Antibody Fv variants against a putative bacterial helix-turn-helix DNA-binding protein

Target sequence: MTRDRTPDNLKAVGARLRAARLALGLSQKDLYEPLDVKAATWNHWESGKRLPDPMVMARLKELHGITTDWIYAGDASALPFALARTLMKAAS

Starting Fv: VH: QVQLQESGPGLVKPSETLSLTCTVSGGSMKGYRWSWVRQPPGKGLEWIGYIYYSGSTNYNPSLKSRLTISVDMSKSQFSLTLSSATAADTAVYYCARPLNIYLQIVLGYWGQGTLVTVSS VL: DIVMTQSPLSLPVTPGEPASISCRSSQSLVNELGLNLLAWYLQKPGQSPQLLIYLADDRASGVPDRFSGSGSGTDFTLKISRVEAEDVGVYYCMQGVQTPYTFGQGTRLEIK

Structure prediction before any mutation:
Amino acid sequence: MTRDRTPDNLKAVGARLRAARLALGLSQKDLYEPLDVKAATWNHWESGKRLPDPMVMARLKELHGITTDWIYAGDASALPFALARTLMKAAS
Amino acid sequence: QVQLQESGPGLVKPSETLSLTCTVSGGSMKGYRWSWVRQPPGKGLEWIGYIYYSGSTNYNPSLKSRLTISVDMSKSQFSLTLSSATAADTAVYYCARPLNIYLQIVLGYWGQGTLVTVSS
Amino acid sequence: DIVMTQSPLSLPVTPGEPASISCRSSQSLVNELGLNLLAWYLQKPGQSPQLLIYLADDRASGVPDRFSGSGSGTDFTLKISRVEAEDVGVYYCMQGVQTPYTFGQGTRLEIK
């Protein structure tokens, strides 16, 4: 049973994408341009209006180590340590 | 250990194009923002802009109309051109890389700098 | 543009004594995650800038623990608990919250 596209799940996924980008210190443009994603589409992903495309998120993982477990499930256990540390500093 | 080295002509005539190259060794360019910063003699630091390794750029608005930053991944280089040079462009130019791939806004590695003088 | 204002601009210090440098920004340096995007650099005579502190209070690798950063929002401080001769140079703060990224005007630390 999947609930991947409920409003609350989409907001949580978008918030985690945004948090990872901000922790890296990158702009939306830094990410959406090399990934061939339109600015409006990326903004819809971060705001939780649409589910991020899994193939694009796989490329993001390859490029910056942002794991799909983090994006889609909120599991930080496999994030690179430096990224996880910045996210923890932000939460405190 | 990553190292950055600026190169290019030290003397540029007014109205001509200032051109510099940063050569990166000891590490990959992939995944990083590559930055230029300048310092007029005896003065403070001014951020010029960066290029993300994939080609996306961000320029200081004060220089944007004259500025081009480019990257050549095959040569491990990124470059700066500043057209219509004036005496105000006389400065030591530094290239810089982020501290690590997970914190791109912090300039952790700097080249030694190269002085460019704009004079007749 | 975010204006970064440092004080003092000139800081003569007796060796072994503490030093403190202030950096104030015209806008908050807190990003949407709550991180303070403020870094401190030292430029020793004849050298390139080197990173000392990032995210307001994190020391870069190899930086002695006599250097510490503090502050949040618009007011930040760099402290040196006991100044040594090798600490001479110009200290710059830099904001990374929005482009154009901007530096303070610099604080020249000298041994008196």

The site on this putative DNA-binding protein was mostly helical. It comprised the stretch from Arg18 to Pro34, including a short loop at Gly25 and Leu26, together with Leu63, His64 and the region from Pro80 to Ala90. Antibody residues carry the prefix H: (heavy chain) or L: (light chain), and residues without a prefix belong to the target. Numbering runs sequentially along each chain and follows no antibody scheme.

In the starting design, H:Arg33 and H:Tyr52 met Leu26 and Asp30, while CDR-H3 lay against the short loop and a nonpolar patch around Pro80. CDR-L1 covered Ala19, Leu22, Ala23 and Ala90, and acidic light-chain residues paired with Arg18, Arg85 and Lys89.

All structures and effects on binding described here were computed, not measured. Each variant was built from and compared with the baseline, meaning the best design up to that point.

1. H:S54T, in CDR-H2, was predicted to bind more weakly than the starting design. H:Ser54 had packed against Pro34, and threonine did the same. The added methyl group brought no new partner, and the contacts did not reveal why it was a disadvantage. Serine was retained.

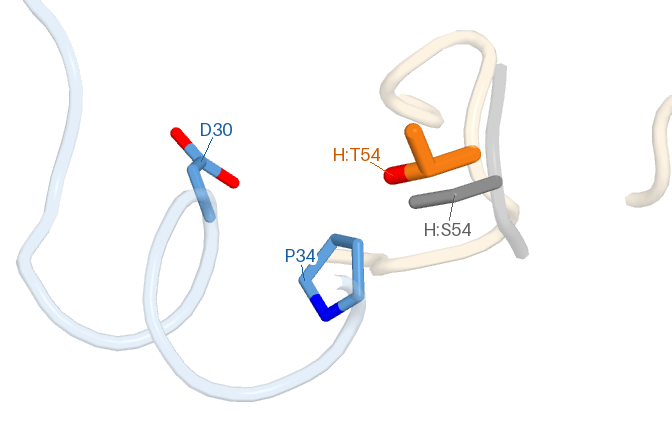
H:S54T near Asp30 and Pro34, with the old side chain in gray, the new one in orange and target residues in blue. Each close-up shows one of several predicted models, with close polar atoms joined by dashes; the text follows the consensus of the predictions, so the two can differ.

2. The pair L:L35G and L:D58G was computed to be strongly unfavorable. L:Leu35 in CDR-L1 had rested on Lys89 and Ala90, and L:Asp58 in CDR-L2 had formed salt bridges with Arg85 and Lys89. The variant could not be placed reliably on the target. Glycine supplies neither nonpolar bulk nor charge, so the pair probably undermined the hold on this helix, although the share of each substitution was unknown.

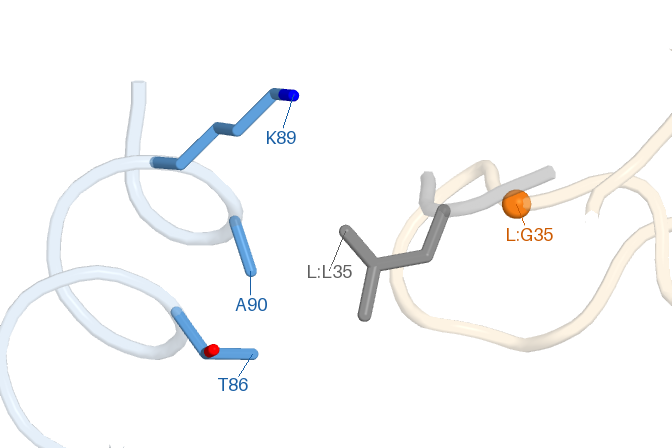
L:L35G with Thr86, Lys89 and Ala90 of the target.

3. With H:S54A and H:S56W together, the Fv was predicted to bind much more weakly. H:Ala54 lost the serine's contact with Pro34. H:Ser56 had only grazed Lys29, Asp30 and Glu33, whereas tryptophan packed against Glu33 and Pro34. Elsewhere, H:Tyr102 reached His64 and L:Asn31 engaged Leu22, but the hydrogen bonds from H:Arg33 and H:Gln104 to the backbone of Gly25 and Leu24 disappeared, as did the packing of H:Tyr52 on Asp30. The pair may have shifted the Fv, trading well-aligned hydrogen bonds for less useful contacts.

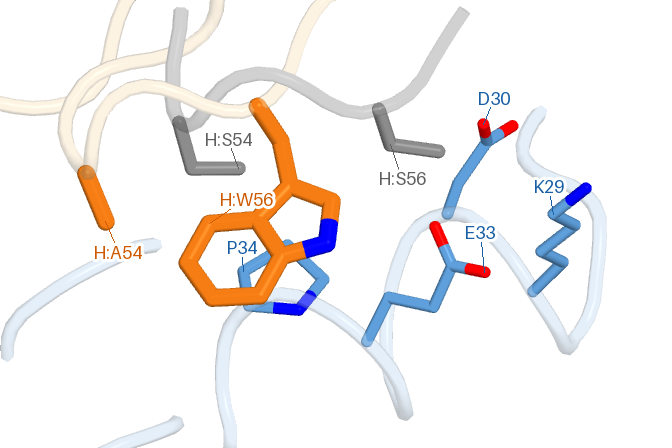
H:S56W and H:S54A beside Lys29, Asp30, Glu33 and Pro34.

4. H:S54D alone was computed to be highly unfavorable. Where serine had sat against Pro34, aspartate left the model without a dependable binding arrangement. The position lay near Asp30 and Glu33, so repulsion between like charges was a plausible cause. It would come on top of whatever had made the neutral threonine a poorer fit.

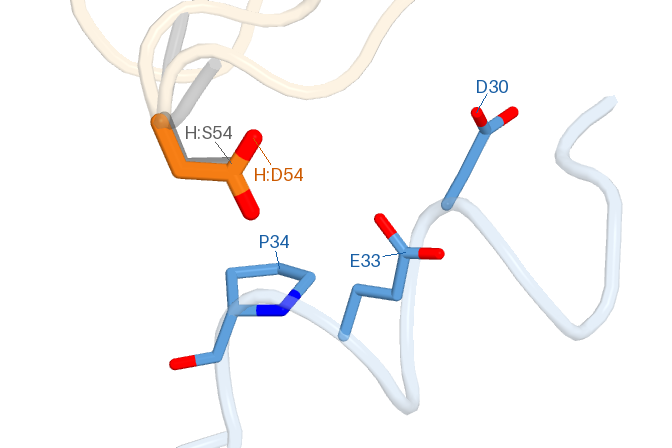
H:S54D, overlaid on the earlier design's pose, with Asp30, Glu33 and Pro34.

5. The variant carrying H:G31R and H:Y102K was predicted to bind far more weakly. H:Gly31 in CDR-H1 had been at the fringe of His64, and H:Tyr102 in CDR-H3 had packed against Leu24, Pro80, Ala82 and Leu83. No trustworthy complex emerged. A lysine charge would be expected to suit that nonpolar patch poorly, but the arginine could also have contributed.

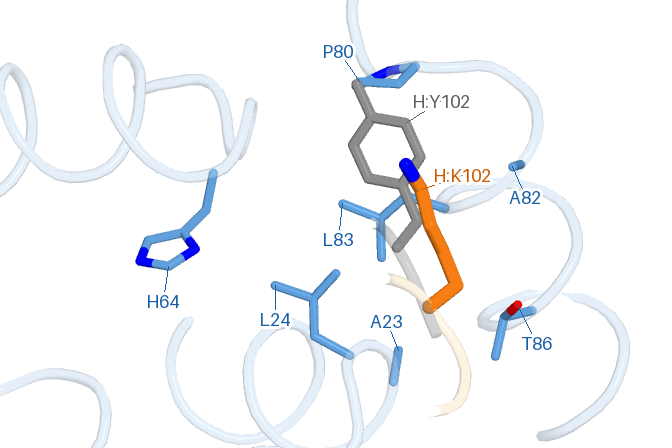
H:Y102K among target residues including Leu24, Pro80, Ala82 and Leu83.

6. Combining H:G31S with L:L35Q was computed to be unfavorable. H:Ser31 merely brushed Leu63, much as glycine had brushed His64. L:Gln35 gave up the leucine's packing on Lys89 and Ala90 and made only glancing contact with Leu22 and Thr86. Nearby, L:Leu55 and L:Asp57 parted from Lys89, and L:Asp58 from Arg85, while H:Gln104 and L:Glu32 gained packing on Gly25 and Arg18. The pattern suggested that leucine helped seat CDR-L2 against the basic helix, though neither substitution was tested alone.

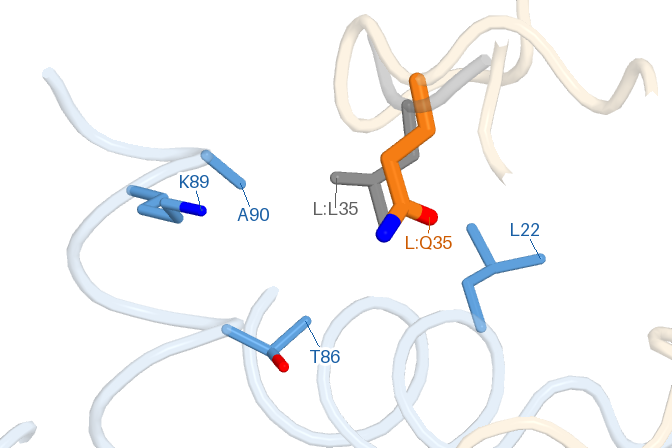
L:L35Q with Leu22, Thr86, Lys89 and Ala90.

7. H:Y102F was predicted to weaken binding greatly. The tyrosine had lain on Leu24, Pro80, Ala82 and Leu83, and with phenylalanine the position of the Fv became uncertain. Only a hydroxyl group had been removed, and it had shown no hydrogen bond to the target in the baseline, so the contacts did not account for so large an effect.

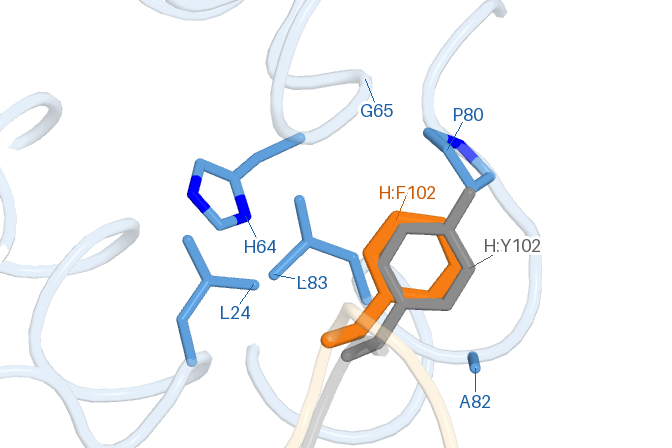
H:Y102F near Leu24, His64, Pro80, Ala82 and Leu83.

8. With H:Y32F and H:I105N together, the Fv was predicted to bind more tightly. Position H:32, in CDR-H1, made no persistent contact with the target as either residue. In CDR-H3, H:Ile105 had packed on Gly25, which asparagine hardly reached, and H:Tyr52 also lost its contact with Pro34. With no contact gained, any benefit may have been indirect, perhaps through the shape of the antibody loops. Both substitutions entered the baseline.

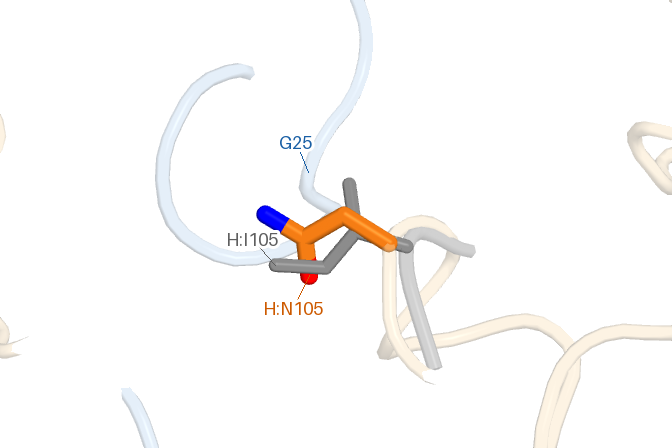
H:I105N next to Gly25.

9. On the new baseline, H:Y102A was computed to be unfavorable. Alanine still touched Ala82 and Leu83 but no longer reached Leu24 or Pro80, while L:Asp58 added packing on Lys89. The short side chain probably left part of the nonpolar patch uncovered, and tyrosine stayed.

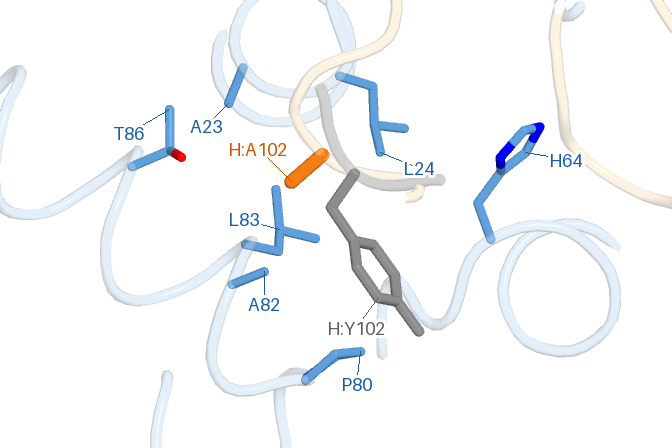
H:Y102A facing target residues including Leu24, Pro80, Ala82 and Leu83.

10. H:Y102F, repeated in this background, was predicted to bind much more weakly. This time phenylalanine packed on Leu24, Pro80, Ala82 and Leu83 just as tyrosine had. It nevertheless fared worse than alanine, so covering the patch could not be the whole explanation. The comparison pointed to a role for the hydroxyl when a ring occupied this position, but the contacts did not show what that role was.

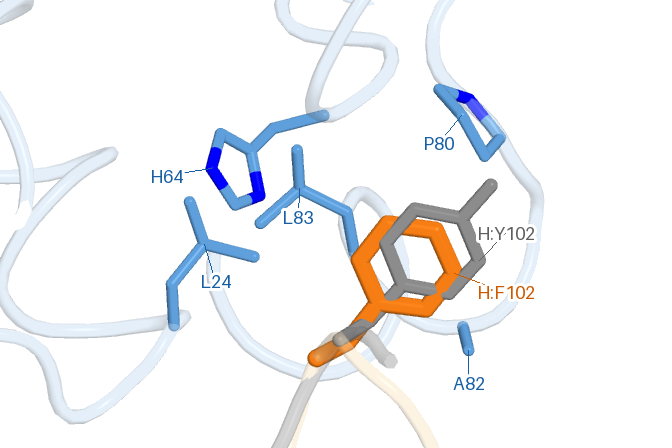
H:Y102F with Leu24, His64, Pro80, Ala82 and Leu83.

11. The combination of H:S54L and L:D58Y was computed to be strongly unfavorable. H:Leu54 kept the contact with Pro34. L:Tyr58 lay against Arg85 and Lys89 but, being neutral, could not reproduce the aspartate's salt bridges. New hydrogen bonds from H:Tyr50 and H:Ser56 to Asp30 did not compensate. Lost charge pairing was a likely factor, although larger side chains at H:54 had also done poorly on their own.

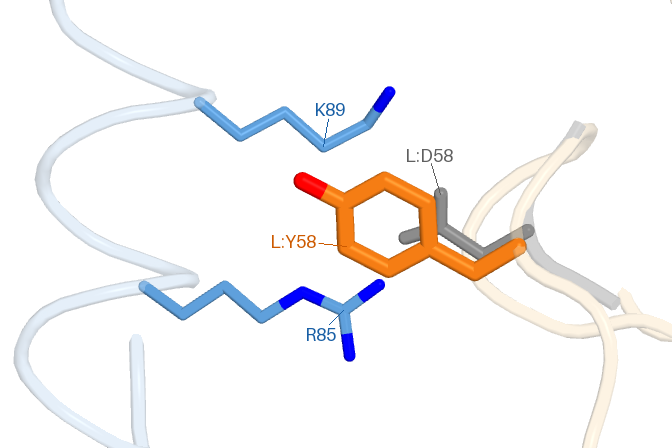
L:D58Y beside Arg85 and Lys89.

12. H:I101W, in CDR-H3, was predicted to bind far more weakly. Isoleucine had made only a faint contact with Leu24, whereas tryptophan packed against His64, and the other contacts were unchanged. The cause was therefore unclear. The bulky ring may have been hard to accommodate within the loop, and an added contact was evidently no guarantee of a better prediction.

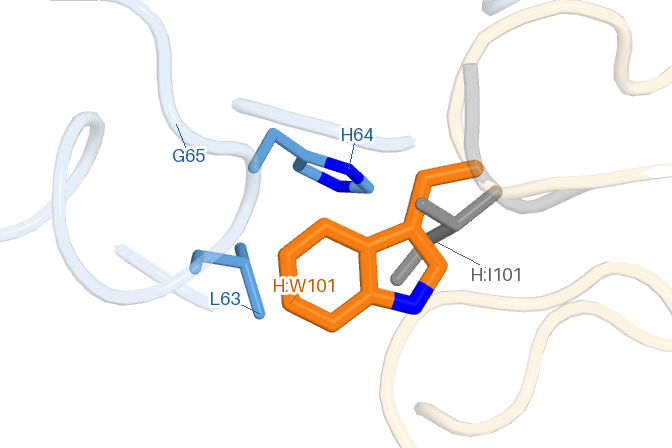
H:I101W near Leu63, His64 and Gly65.

13. Together, H:S54T and H:Q104N were computed to be very unfavorable. H:Thr54 again packed on Pro34. H:Asn104 kept the backbone-to-backbone hydrogen bond with Leu24 and the contact with Leu26, and it added a hydrogen bond to the Leu24 backbone. However, the glutamine's packing on Leu24 was lost, as was that of H:Tyr52 on His64. Threonine alone had carried a smaller penalty in the earlier background, which hinted that shortening H:Gln104 added to the cost.

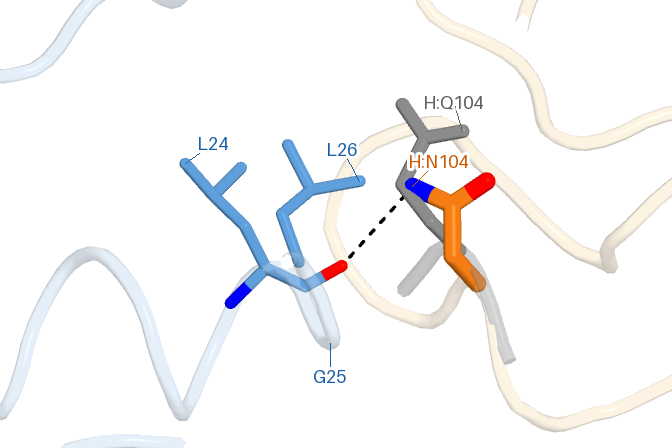
H:Q104N along Leu24, Gly25 and Leu26.

14. With L:E32T in CDR-L1, binding was predicted to be much weaker. Glutamate had formed a salt bridge with Arg18 and packed on Leu22, while the shorter, uncharged threonine scarcely reached either. H:Tyr52 regained Pro34 and H:Gln104 picked up Gly25, without offsetting the loss. Both the length and the charge of glutamate probably mattered at this edge of the site.

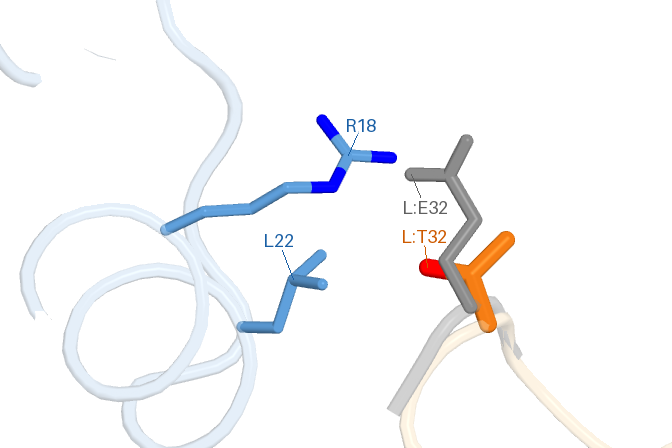
L:E32T with Arg18 and Leu22.

15. H:I101V was computed to be unfavorable. Like isoleucine, valine stayed at the margin of the interface, just grazing Leu24 and His64, and H:Tyr52 no longer packed on His64. Since both a smaller and a larger residue had fared worse, isoleucine may have been the right size to support CDR-H3 and its neighbors.

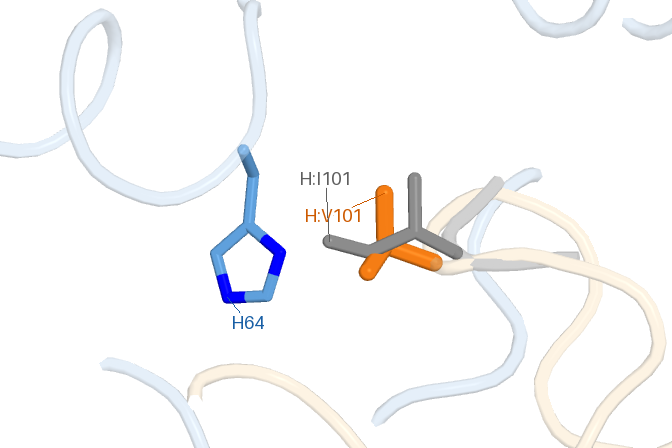
H:I101V near His64.

16. The H:Q104Y variant was predicted to bind much more weakly. Tyrosine retained the packing on Leu26 but lost both the packing and the backbone hydrogen bond that glutamine had made with Leu24. H:Ile101 came against His64, while H:Tyr52 lost its packing on Asp30 and His64, and H:Ser54 left Pro34. A side-chain substitution had thus broken a main-chain bond, suggesting that the ring displaced CDR-H3 and disturbed CDR-H2 as well.

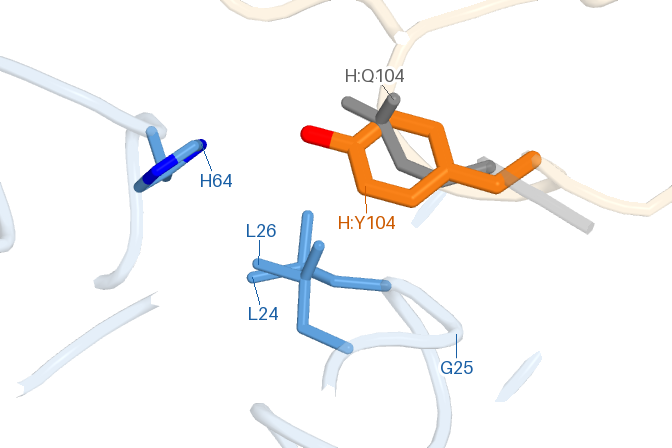
H:Q104Y with Leu24, Gly25, Leu26 and His64.

17. H:G31L was computed to be favorable. Glycine had barely reached His64, whereas leucine packed against it, and H:Tyr102 gained a hydrogen bond to the His64 backbone. In exchange, H:Tyr52 lost its hydrogen bond and packing with His64, and H:Ser54 lost Pro34. Leucine plausibly supplied nonpolar surface beside Leu63 and His64 that glycine could not. The earlier arginine and serine had come with other substitutions and so offered no clean comparison. Leucine joined the baseline.

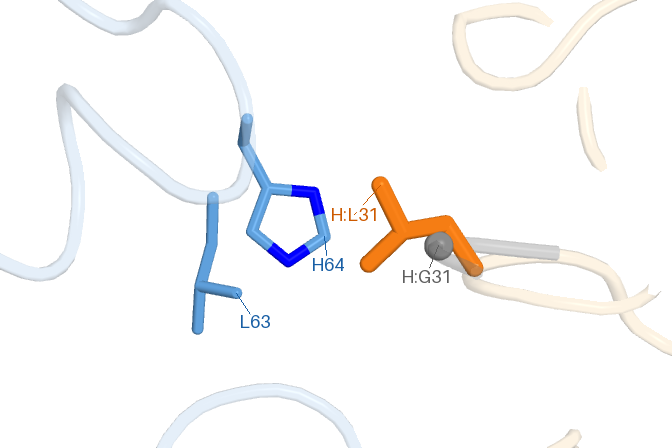
H:G31L beside Leu63 and His64.

18. The pair H:N100S and L:L29V was predicted to bind more tightly. H:Asn100 in CDR-H3 had lightly touched Ala82, and serine made no lasting contact. Position L:29, in CDR-L1, had no stable contact before or after. L:Leu35 gained packing on Thr86, while H:Tyr102 lost Leu83 and its bond to the His64 backbone. The smaller side chains may have let the loops settle differently, but the contacts gave no clear reason for the gain. Both were carried forward.

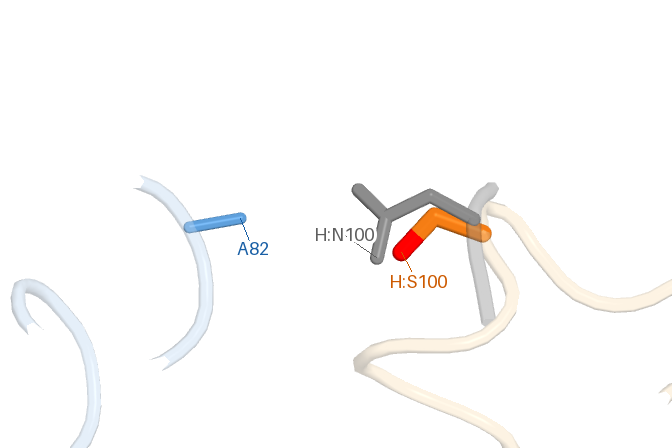
H:N100S near Ala82.

The best design overall carried H:G31L, H:Y32F, H:N100S, H:I105N and L:L29V. It was predicted to bind far more tightly than the starting Fv, and its interface was modelled with confidence.

Final Fv: VH: QVQLQESGPGLVKPSETLSLTCTVSGGSMKLFRWSWVRQPPGKGLEWIGYIYYSGSTNYNPSLKSRLTISVDMSKSQFSLTLSSATAADTAVYYCARPLSIYLQNVLGYWGQGTLVTVSS VL: DIVMTQSPLSLPVTPGEPASISCRSSQSVVNELGLNLLAWYLQKPGQSPQLLIYLADDRASGVPDRFSGSGSGTDFTLKISRVEAEDVGVYYCMQGVQTPYTFGQGTRLEIK

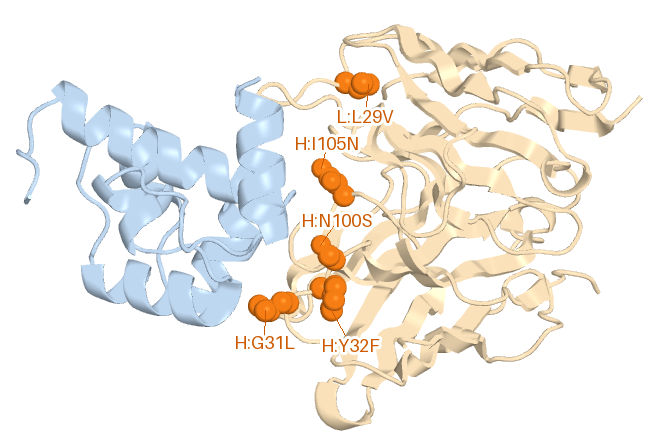
The whole final complex, with the target in pale blue, the Fv in pale orange and side chains that differ from the start as orange spheres.

For this target, the predictions favored a heavy chain that held the short loop and its neighbors. H:Arg33 bonded to the Gly25 backbone and paired with Asp30, and H:Tyr52 covered Leu26 and Asp30, though neither was varied. Glutamine was preferred at H:104, where the main chain bonded to Leu24, and tyrosine specifically at H:102, over Leu24, Pro80 and Ala82. Nonpolar leucine suited H:31, resting on Leu63 in the final model.

On the light chain, the predictions favored nonpolar packing alongside acidic side chains. L:Leu33 covered Ala19, Leu22, Ala23 and Ala90, L:Leu35 and L:Leu55 lay along the Lys89 helix, and L:Asp57 and L:Asp58 met Lys89, with the latter also reaching Arg85. Of these, only L:35 and L:58 were varied, always with a second substitution. Glutamate was preferred to threonine at L:32, although its salt bridge with Arg18 was not among the final contacts.

The predictions disfavored enlarging H:Ser54 or making it acidic, resizing H:Ile101, putting a ring at H:104, and removing the hydroxyl of H:Tyr102. They also went against variants that stripped acidic or nonpolar side chains from the light-chain contacts. The computed gains came from substitutions at or beyond the rim of the interface that left its central polar contacts in place.